# Tuning a nanobody against the adenylyltransferase MntA

A phenylalanine on a helix, flanked by leucines and an isoleucine, marked this site on the protein adenylyltransferase MntA from Thermococcus cleftensis. Several glutamates followed along the same helix, and a short strand ran nearby. The binder was a 117-residue nanobody.

Target sequence: MAMLTLEEIESILTAHKKELRERFGVREIGVFGSYVRGEAKEDSDVDILVDFEEIPSLLKFIELEEYLEALLGLRVDLVMKSSLKSGIAKTVLREVVYV

Starting nanobody: QWQLVESGGGLVQAGGSLRLSCTASGFTISRTSMGWYRQTAGNEREWVAFITSLGLANYADSVKGRFTISRDNAKNTVYLQMNSLKPEDTAVYYCAAADRRDGELSWGQGTPVTVSS

This is the structural model for those sequences.
Amino acid sequence: MAMLTLEEIESILTAHKKELRERFGVREIGVFGSYVRGEAKEDSDVDILVDFEEIPSLLKFIELEEYLEALLGLRVDLVMKSSLKSGIAKTVLREVVYV
Amino acid sequence: QWQLVESGGGLVQAGGSLRLSCTASGFTISRTSMGWYRQTAGNEREWVAFITSLGLANYADSVKGRFTISRDNAKNTVYLQMNSLKPEDTAVYYCAAADRRDGELSWGQGTPVTVSS
């Protein structure tokens, strides 16, 4: 199982930004966590921060998570920007790399 | 075999509270997004709240501030605390779990909630 670099993840997400917006209502998307800090291992999940035009239903949320997992070939921990608690938000927003 | 079993529904007066529970068997919820939907006769199920595997909660506008979703992974259970209930909250409430095999939701059988005026 091949690991992706942060740059490869960013490239894949950039290439699909139109579908992310049109199909899933994604306004912003970025990577944070171990992949950004250079601490990712072969079995690491990719932490993805997403912001939506409207808060999605559970069904739409899991559809997006699975779509991203299929694109990247990696497990994805999908986090909505709107659901971050204030203490955690500062850490995530400081390190996130938007695409 | 997978099952989701809801409980806690019933009859309550407007302004009252109920706590719904949903216990999973046949799988663990620890890495699964879980949620609640509700349905009135003749209508599609509408989402109410969901909580991600990371414990981050999201709510429909109609219930925000009144309902709280939470999870207890050790008990394999998700809760919906419903406060300040209104007659328009009357519905059958369904627990839902992300089904990793086909990208769809798995559902319980539902628990009816009736809010009288």
């Amino acid at each position: 199982m091949a690991m992706l670099t942060l740059e490869e993840i960013e490239s894949i997400l950039t290439a699909h930004k139109k579908e992310l917006r049109e199909r899933f209502g994604v306004r912003e998307i970025g990577v944070f966590g171990s992949y950004v800090r250079g601490e990712a291992k072969e079995d690491s999940d990719v932490d993805i921060l997403v912001d939506f035009e409207e808060i999605p239903s559970l069904l739409k949320f899991i559809e997006l998570e699975e779509y991203l997992e299929a694109l990247l070939g990696l497990r994805v921990d999908l986090v909505m920007k709107s659901s971050l608690k204030s203490g955690i938000a500062k850490t995530v927003l400081r390190e996130v790399v938007y695409v | 075999q997978w099952q989701l079993v809801e409980s806690g529904g019933g009859l309550v007066q407007a302004g009252g509270s109920l706590r719904l529970s949903c216990t999973a068997s046949g799988f663990t919820i620890s890495r699964t997004s879980m949620g609640w939907y509700r349905q009135t006769a003749g209508n599609e199920r509408e989402w109410v709240a969901f909580i991600t595997s990371l414990g981050l909660a999201n709510y429909a506008d109609s219930v925000k501030g009144r309902f709280t979703i939470s999870r207890d992974n050790a008990k394999n259970t998700v809760y919906l605390q419903m406060n300040s209930l209104k007659p328009e909250d009357t519905a059958v409430y369904y627990c839902a779990a992300a089904d990793r095999r086909d990208g769809e939701l798995s559902w319980g059988q539902g628990t009816p909630v009736t809010v009288s005026s």

Every structure and binding effect here was computed, not measured. Numbering runs sequentially along each chain and follows no antibody scheme. Each variant was made from, and compared with, the baseline, meaning the best design up to that point.

## A96V

A96V, at the base of CDR3, sharply decreased predicted affinity. The binder's Ala96 had only grazed Leu58 of the target, and with valine the nanobody could no longer be placed reliably. There may have been no room for a branched side chain, but no new contacts were available to check that.

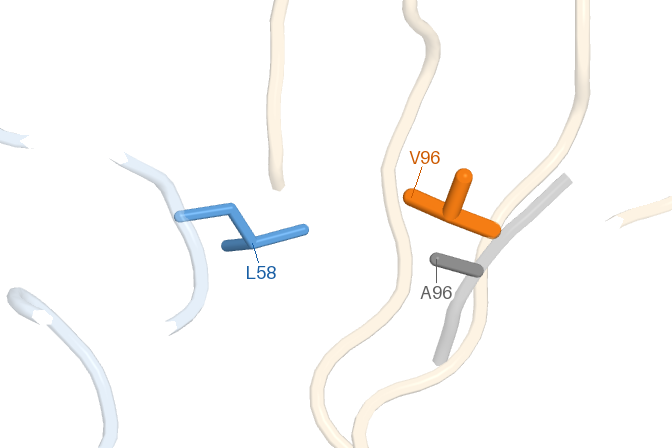
A96V beside target Leu58, with the old side chain in gray, the new one in orange and the target in blue. Only one of the repeated predictions is pictured each time, with dashes for its possible hydrogen bonds; the text follows the consensus of the predictions, so the two can differ.

## S33Y

With S33Y in CDR1, the nanobody was much less likely to bind, by the model. Its Ser33 had sat at the edge of contact with target Leu58 and Phe61, whereas the tyrosine variant gave no trustworthy complex. A large ring probably crowded this part of the helix.

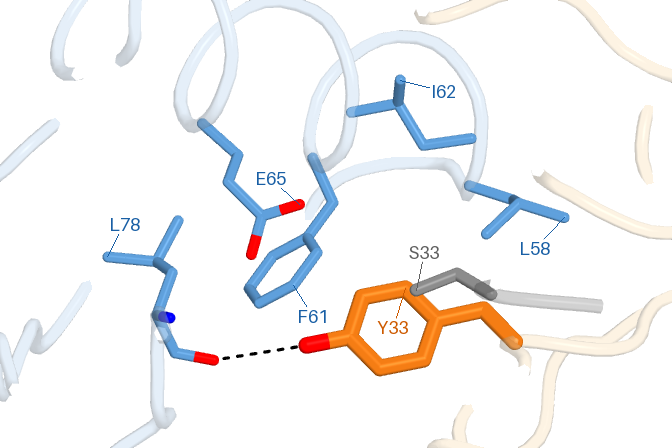
S33Y with target Leu58, Phe61, Ile62, Glu65 and Leu78.

## S33F and T52F

Pairing S33F in CDR1 with T52F in CDR2 left predicted affinity about the same. The binding mode, however, changed. Binder Ser33 had been close to target Leu58 and Phe61, and Thr52 had rested against Phe61. Now both new rings lay against target Glu8 and Ile12, with Phe52 also reaching Leu4.

As with tyrosine, a ring at position 33 seemed a poor fit for the original site, although T52F may have contributed to the move. The starting design remained the baseline.

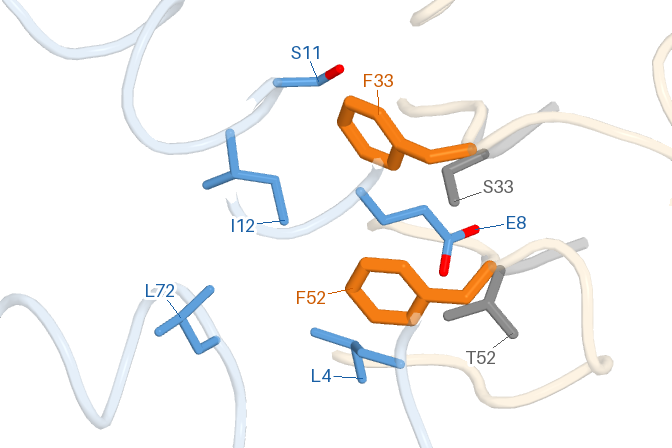
S33F and T52F near target Leu4, Glu8 and Ile12, with the old binder superimposed on the new pose.

## L54N

The predicted effect of L54N in CDR2 was neutral. Binder Leu54 had brushed target Val79, while asparagine used its amide to form a hydrogen bond with target Asp77. Elsewhere, binder Asn58 gained a hydrogen bond to target Ser83, but binder Arg31 lost its salt bridge to Asp45, and Trp47 its contact with Ile55. The gains and losses may have cancelled, and the replacement was not kept.

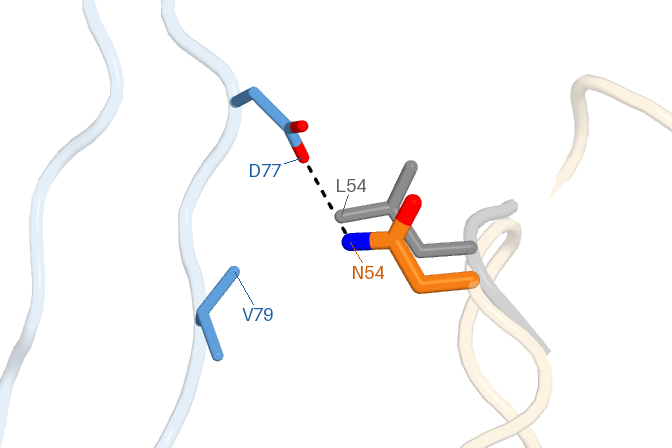
L54N next to target Asp77 and Val79.

## R100N and E104M

Predicted affinity decreased when R100N and E104M were made together in CDR3. Binder Arg100 had formed a salt bridge with target Glu69, whereas the shorter, neutral asparagine only skimmed Glu65, Glu66 and Glu69. Position 104 hardly touched target Ile62 with either side chain.

Removing a positive charge from an acidic surface was the likeliest cause, though neither replacement was tested alone and binder Arg31 also lost its bridge to target Asp45.

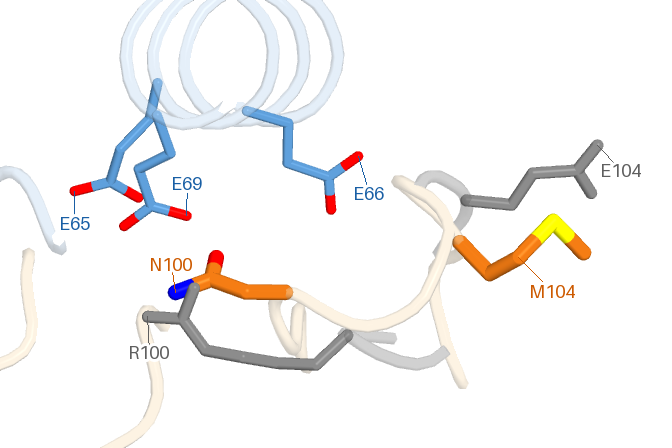
R100N and E104M with target Glu65, Glu66 and Glu69.

## L56F and G103T

L56F in CDR2 and G103T in CDR3 together increased predicted affinity, and this variant became the baseline. Binder Leu56 had made only glancing contact with target Val79 and Ser83, while phenylalanine settled against both and reached Leu84. Where binder Gly103 had hovered over the target helix, threonine packed against Glu63 and Glu66 and made a backbone hydrogen bond to Glu66. Binder Leu54 also came to rest on target Asp77.

Both replacements filled out loose contacts, so this comparison could not divide the credit.

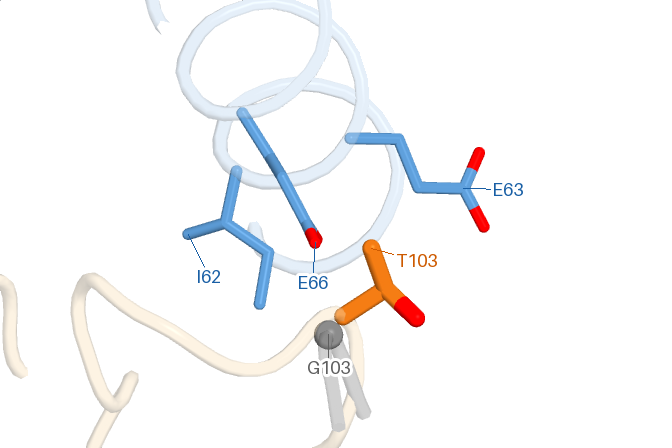
G103T against target Ile62, Glu63 and Glu66.

## S53R

S53R in CDR2 produced a large increase in predicted affinity and was carried forward. Binder Ser53 had made no lasting contact with the target. Arginine formed salt bridges with target Glu65 on the helix and Asp77 on the strand, plus a hydrogen bond to the backbone of Val76.

Arginine's long side chain ends in a charged group that can donate hydrogen bonds in several directions. That probably let it span a gap serine could not, and engage helix and strand at once.

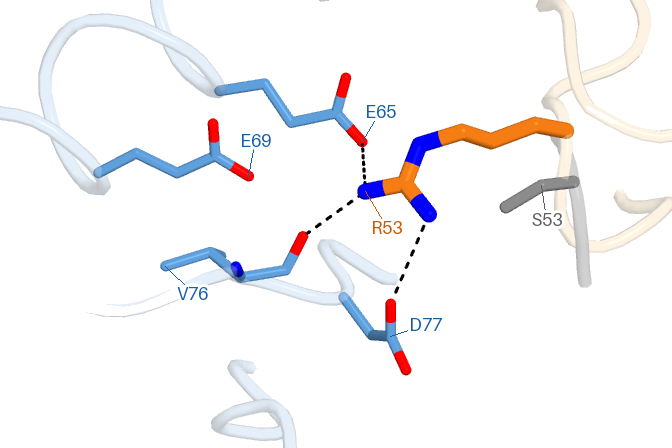
S53R among target Glu65, Glu69, Val76 and Asp77.

## D102P and E104Q

The CDR3 pair D102P and E104Q had a slightly positive predicted effect, and both joined the baseline. Binder position 102 had no stable target contact before or after, and position 104 stayed at the fringe of target Leu59 and Ile62. Binder Arg53 added a salt bridge to target Glu69, while Phe56 lost contact with target Leu84.

Removing two negative charges near an acidic helix could have helped, as could stiffening the loop with proline. The contacts did not settle the question.

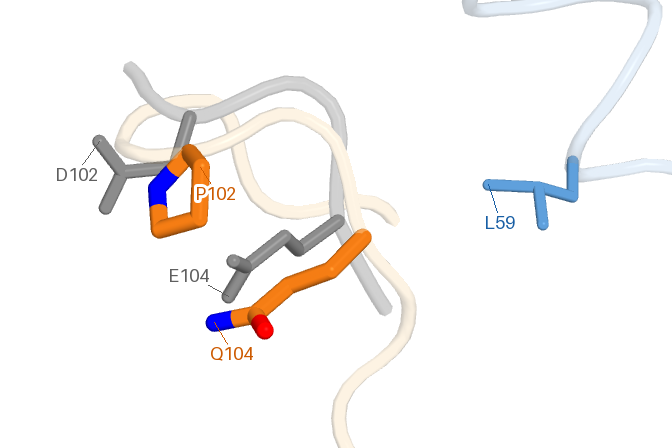
D102P and E104Q with target Leu59.

## L54V

L54V made the nanobody less likely to bind, by the model, so leucine stayed. Both side chains lay against target Asp77, and the main changes were at other positions. Binder Arg53 lost its salt bridge to Asp77, and binder Arg100 lost its bridge to Glu69. Extra packing, including binder Phe50 against target Met80, apparently did not compensate. Valine branches close to the backbone and may have shifted CDR2 enough to misalign the neighboring arginine.

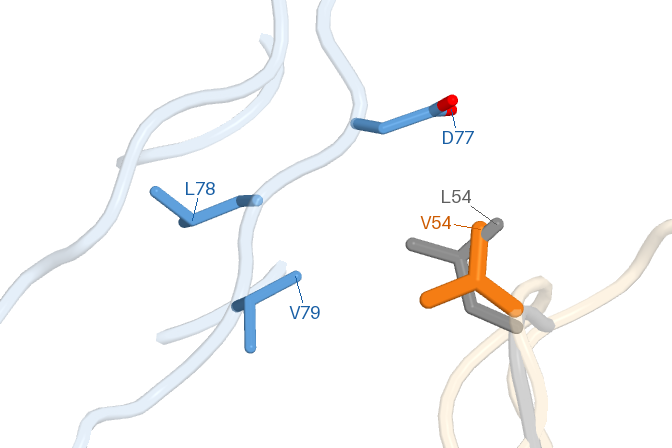
L54V alongside target Asp77, Leu78 and Val79.

## I29V

Predicted affinity increased with I29V in CDR1, which entered the baseline. Neither isoleucine nor valine touched the target consistently, and the only contact change was the loss of the bridge from binder Arg53 to target Glu69. The contacts did not explain this gain, although a change in the loop's internal packing was possible.

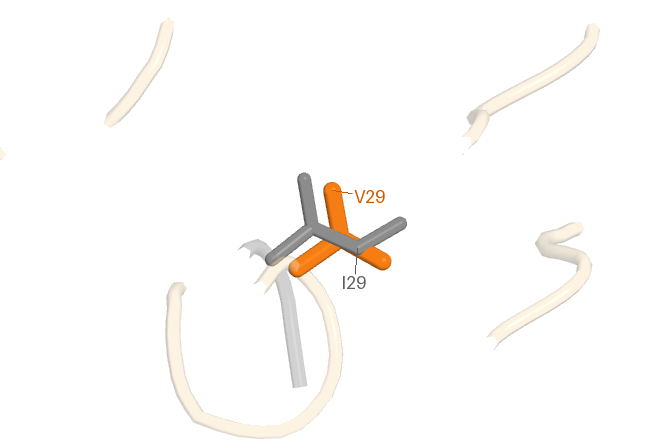
I29V in the binder, with no target residue near enough to be shown.

## L54I and R100H

Combining L54I in CDR2 with R100H in CDR3 had a negative predicted effect, and neither was kept. Isoleucine still leaned on target Asp77, but binder Arg53 again lost its bridge to that residue, this time gaining one to Glu69. Binder Arg100 had paired with target Glu66 and Glu69, whereas histidine, shorter and mostly uncharged, offered only packing and a hydrogen bond at Glu66.

Either replacement could have been responsible, since the variant repeated both the beta branching of L54V and the charge loss of R100N.

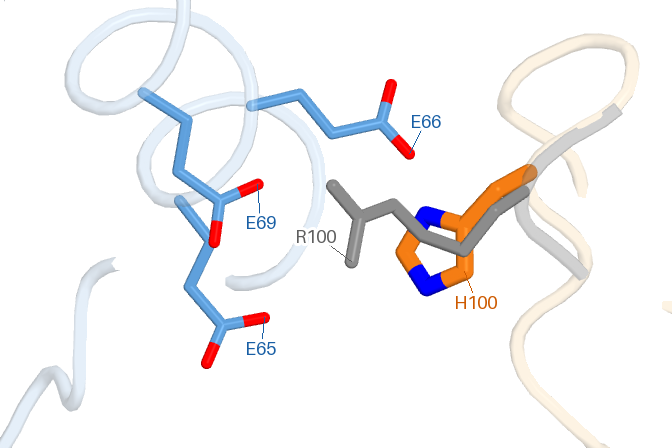
R100H facing target Glu65, Glu66 and Glu69.

## F56L

Restoring the original CDR2 residue with F56L made no appreciable difference to predicted affinity. Binder Phe56 had covered target Val79 and Ser83. Leucine held only Ser83, while binder Asn58 picked up a contact with target Ile55. The ring was therefore dispensable in this background, hinting that G103T had mattered more in the earlier pair. The baseline retained phenylalanine.

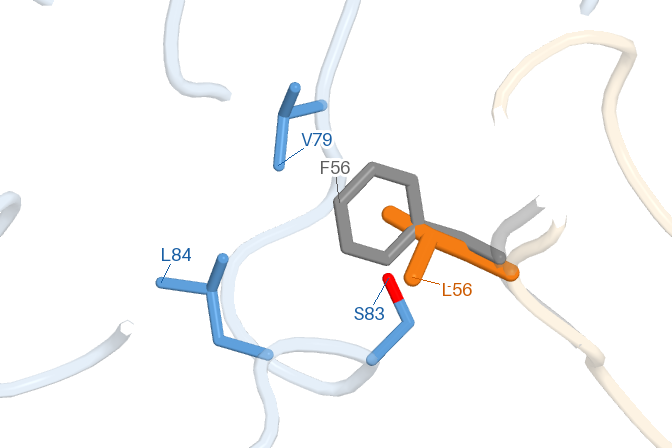
F56L near target Val79, Ser83 and Leu84.

## T52V and T103R

Predicted affinity fell steeply with T52V in CDR2 and T103R in CDR3, and the pair was dropped. Valine packed against target Phe61 as binder Thr52 had. Binder Thr103 had contacted target Ile62 and Glu63 and hydrogen-bonded to Glu66, and arginine kept that packing while forming a salt bridge with Glu66.

Nothing in those contacts accounted for the drop. Losing the hydroxyl at 52 or accommodating a long side chain at 103 might have been costly, but the two were not separated.

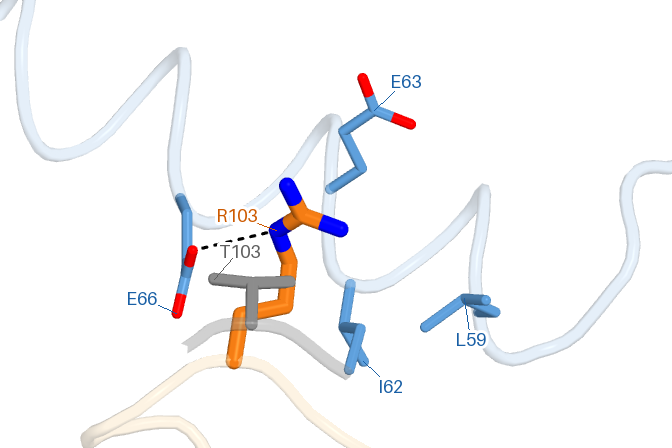
T103R with target Leu59, Ile62, Glu63 and Glu66.

## F50W

F50W in CDR2 left the nanobody about as likely to bind, by the model. Binder Phe50 already sat against target Ser57, Leu58 and Phe61. Tryptophan preserved those contacts, extended to Pro56 and Met80, and hydrogen-bonded to the Pro56 backbone. The site seemed to have room for the larger ring without rewarding it, and phenylalanine stayed.

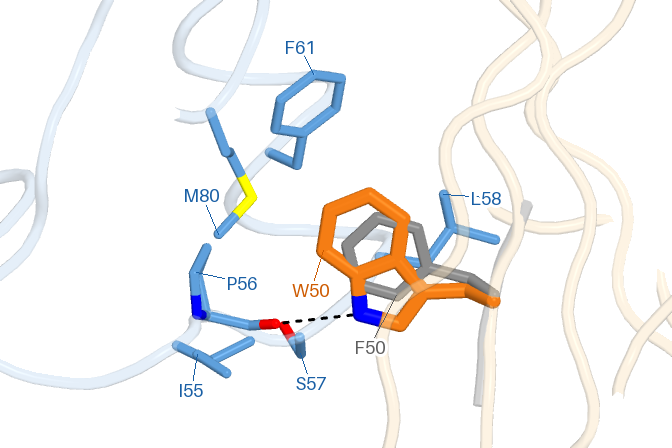
F50W surrounded by target Ile55, Pro56, Ser57, Leu58, Phe61 and Met80.

## F56V

The predicted effect of F56V was strongly negative, leaving the baseline unchanged. Valine kept the contact with target Ser83 and lost Val79, but leucine had done the same without penalty, so that loss alone was no explanation.

Here binder Asn58 also came off target Met80, and both it and the backbone of binder Ala57 formed hydrogen bonds to target Ser83. The short, beta-branched side chain may have pushed this stretch of CDR2 into a less favorable arrangement.

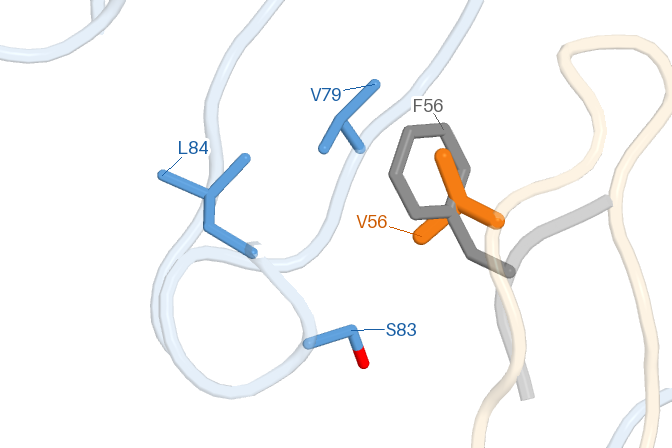
F56V beside target Val79, Ser83 and Leu84.

## Y59L

Predicted affinity held roughly steady with Y59L at the end of CDR2. Tyrosine and leucine each made only marginal contact with target Ile55, consistent with a position on the rim of the interface. The replacement was not adopted.

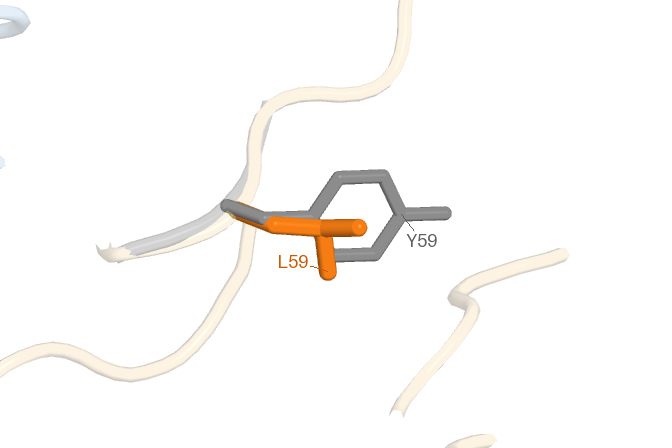
Y59L in the binder, with no target residue close enough to be drawn.

## The final design

The best design was the baseline reached with I29V, which also carried S53R, L56F, D102P, G103T and E104Q. By the model, it was far more likely to bind than the starting nanobody, and its interface was predicted with confidence.

Final nanobody: QWQLVESGGGLVQAGGSLRLSCTASGFTVSRTSMGWYRQTAGNEREWVAFITRLGFANYADSVKGRFTISRDNAKNTVYLQMNSLKPEDTAVYYCAAADRRPTQLSWGQGTPVTVSS

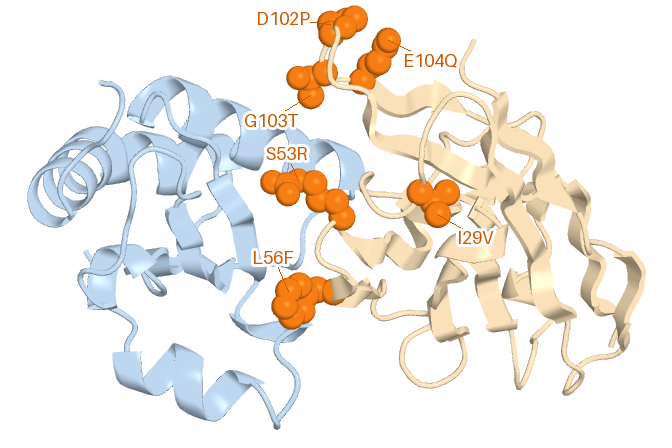
The final complex, with the target in pale blue, the binder in pale orange and the side chains that differ from the start as orange spheres.

## What MntA wanted from a binder

The predictions favored a hydrophobic center bordered by positive charge. In the center, binder Trp47 covered target Ile55 to Ser57, Phe50 and Thr52 met Phe61, Ala98 met Ile62, and Leu105 lay on Leu58 and Leu59. Position 50 accepted either phenylalanine or tryptophan, while positions 47, 98 and 105 were never varied.

Along the acidic border, the clearest preference was for arginine at binder position 53, linking target Glu65 and Asp77. The favored designs also had Arg100 facing target Glu66 and Glu69, and Thr103 hydrogen-bonded to Glu66, though both positions were only changed in pairs. Near target Ser83, binder position 56 did best with a sizeable hydrophobic residue, phenylalanine or leucine, with binder Asn58 resting on target Met80.

The predictions argued against aromatic rings at binder position 33 for this site, valine at 96 or 56, beta branching at 54 next to Arg53, and probably removing the charge at 100. Added contacts alone did not guarantee higher predicted affinity, even when they included a new salt bridge.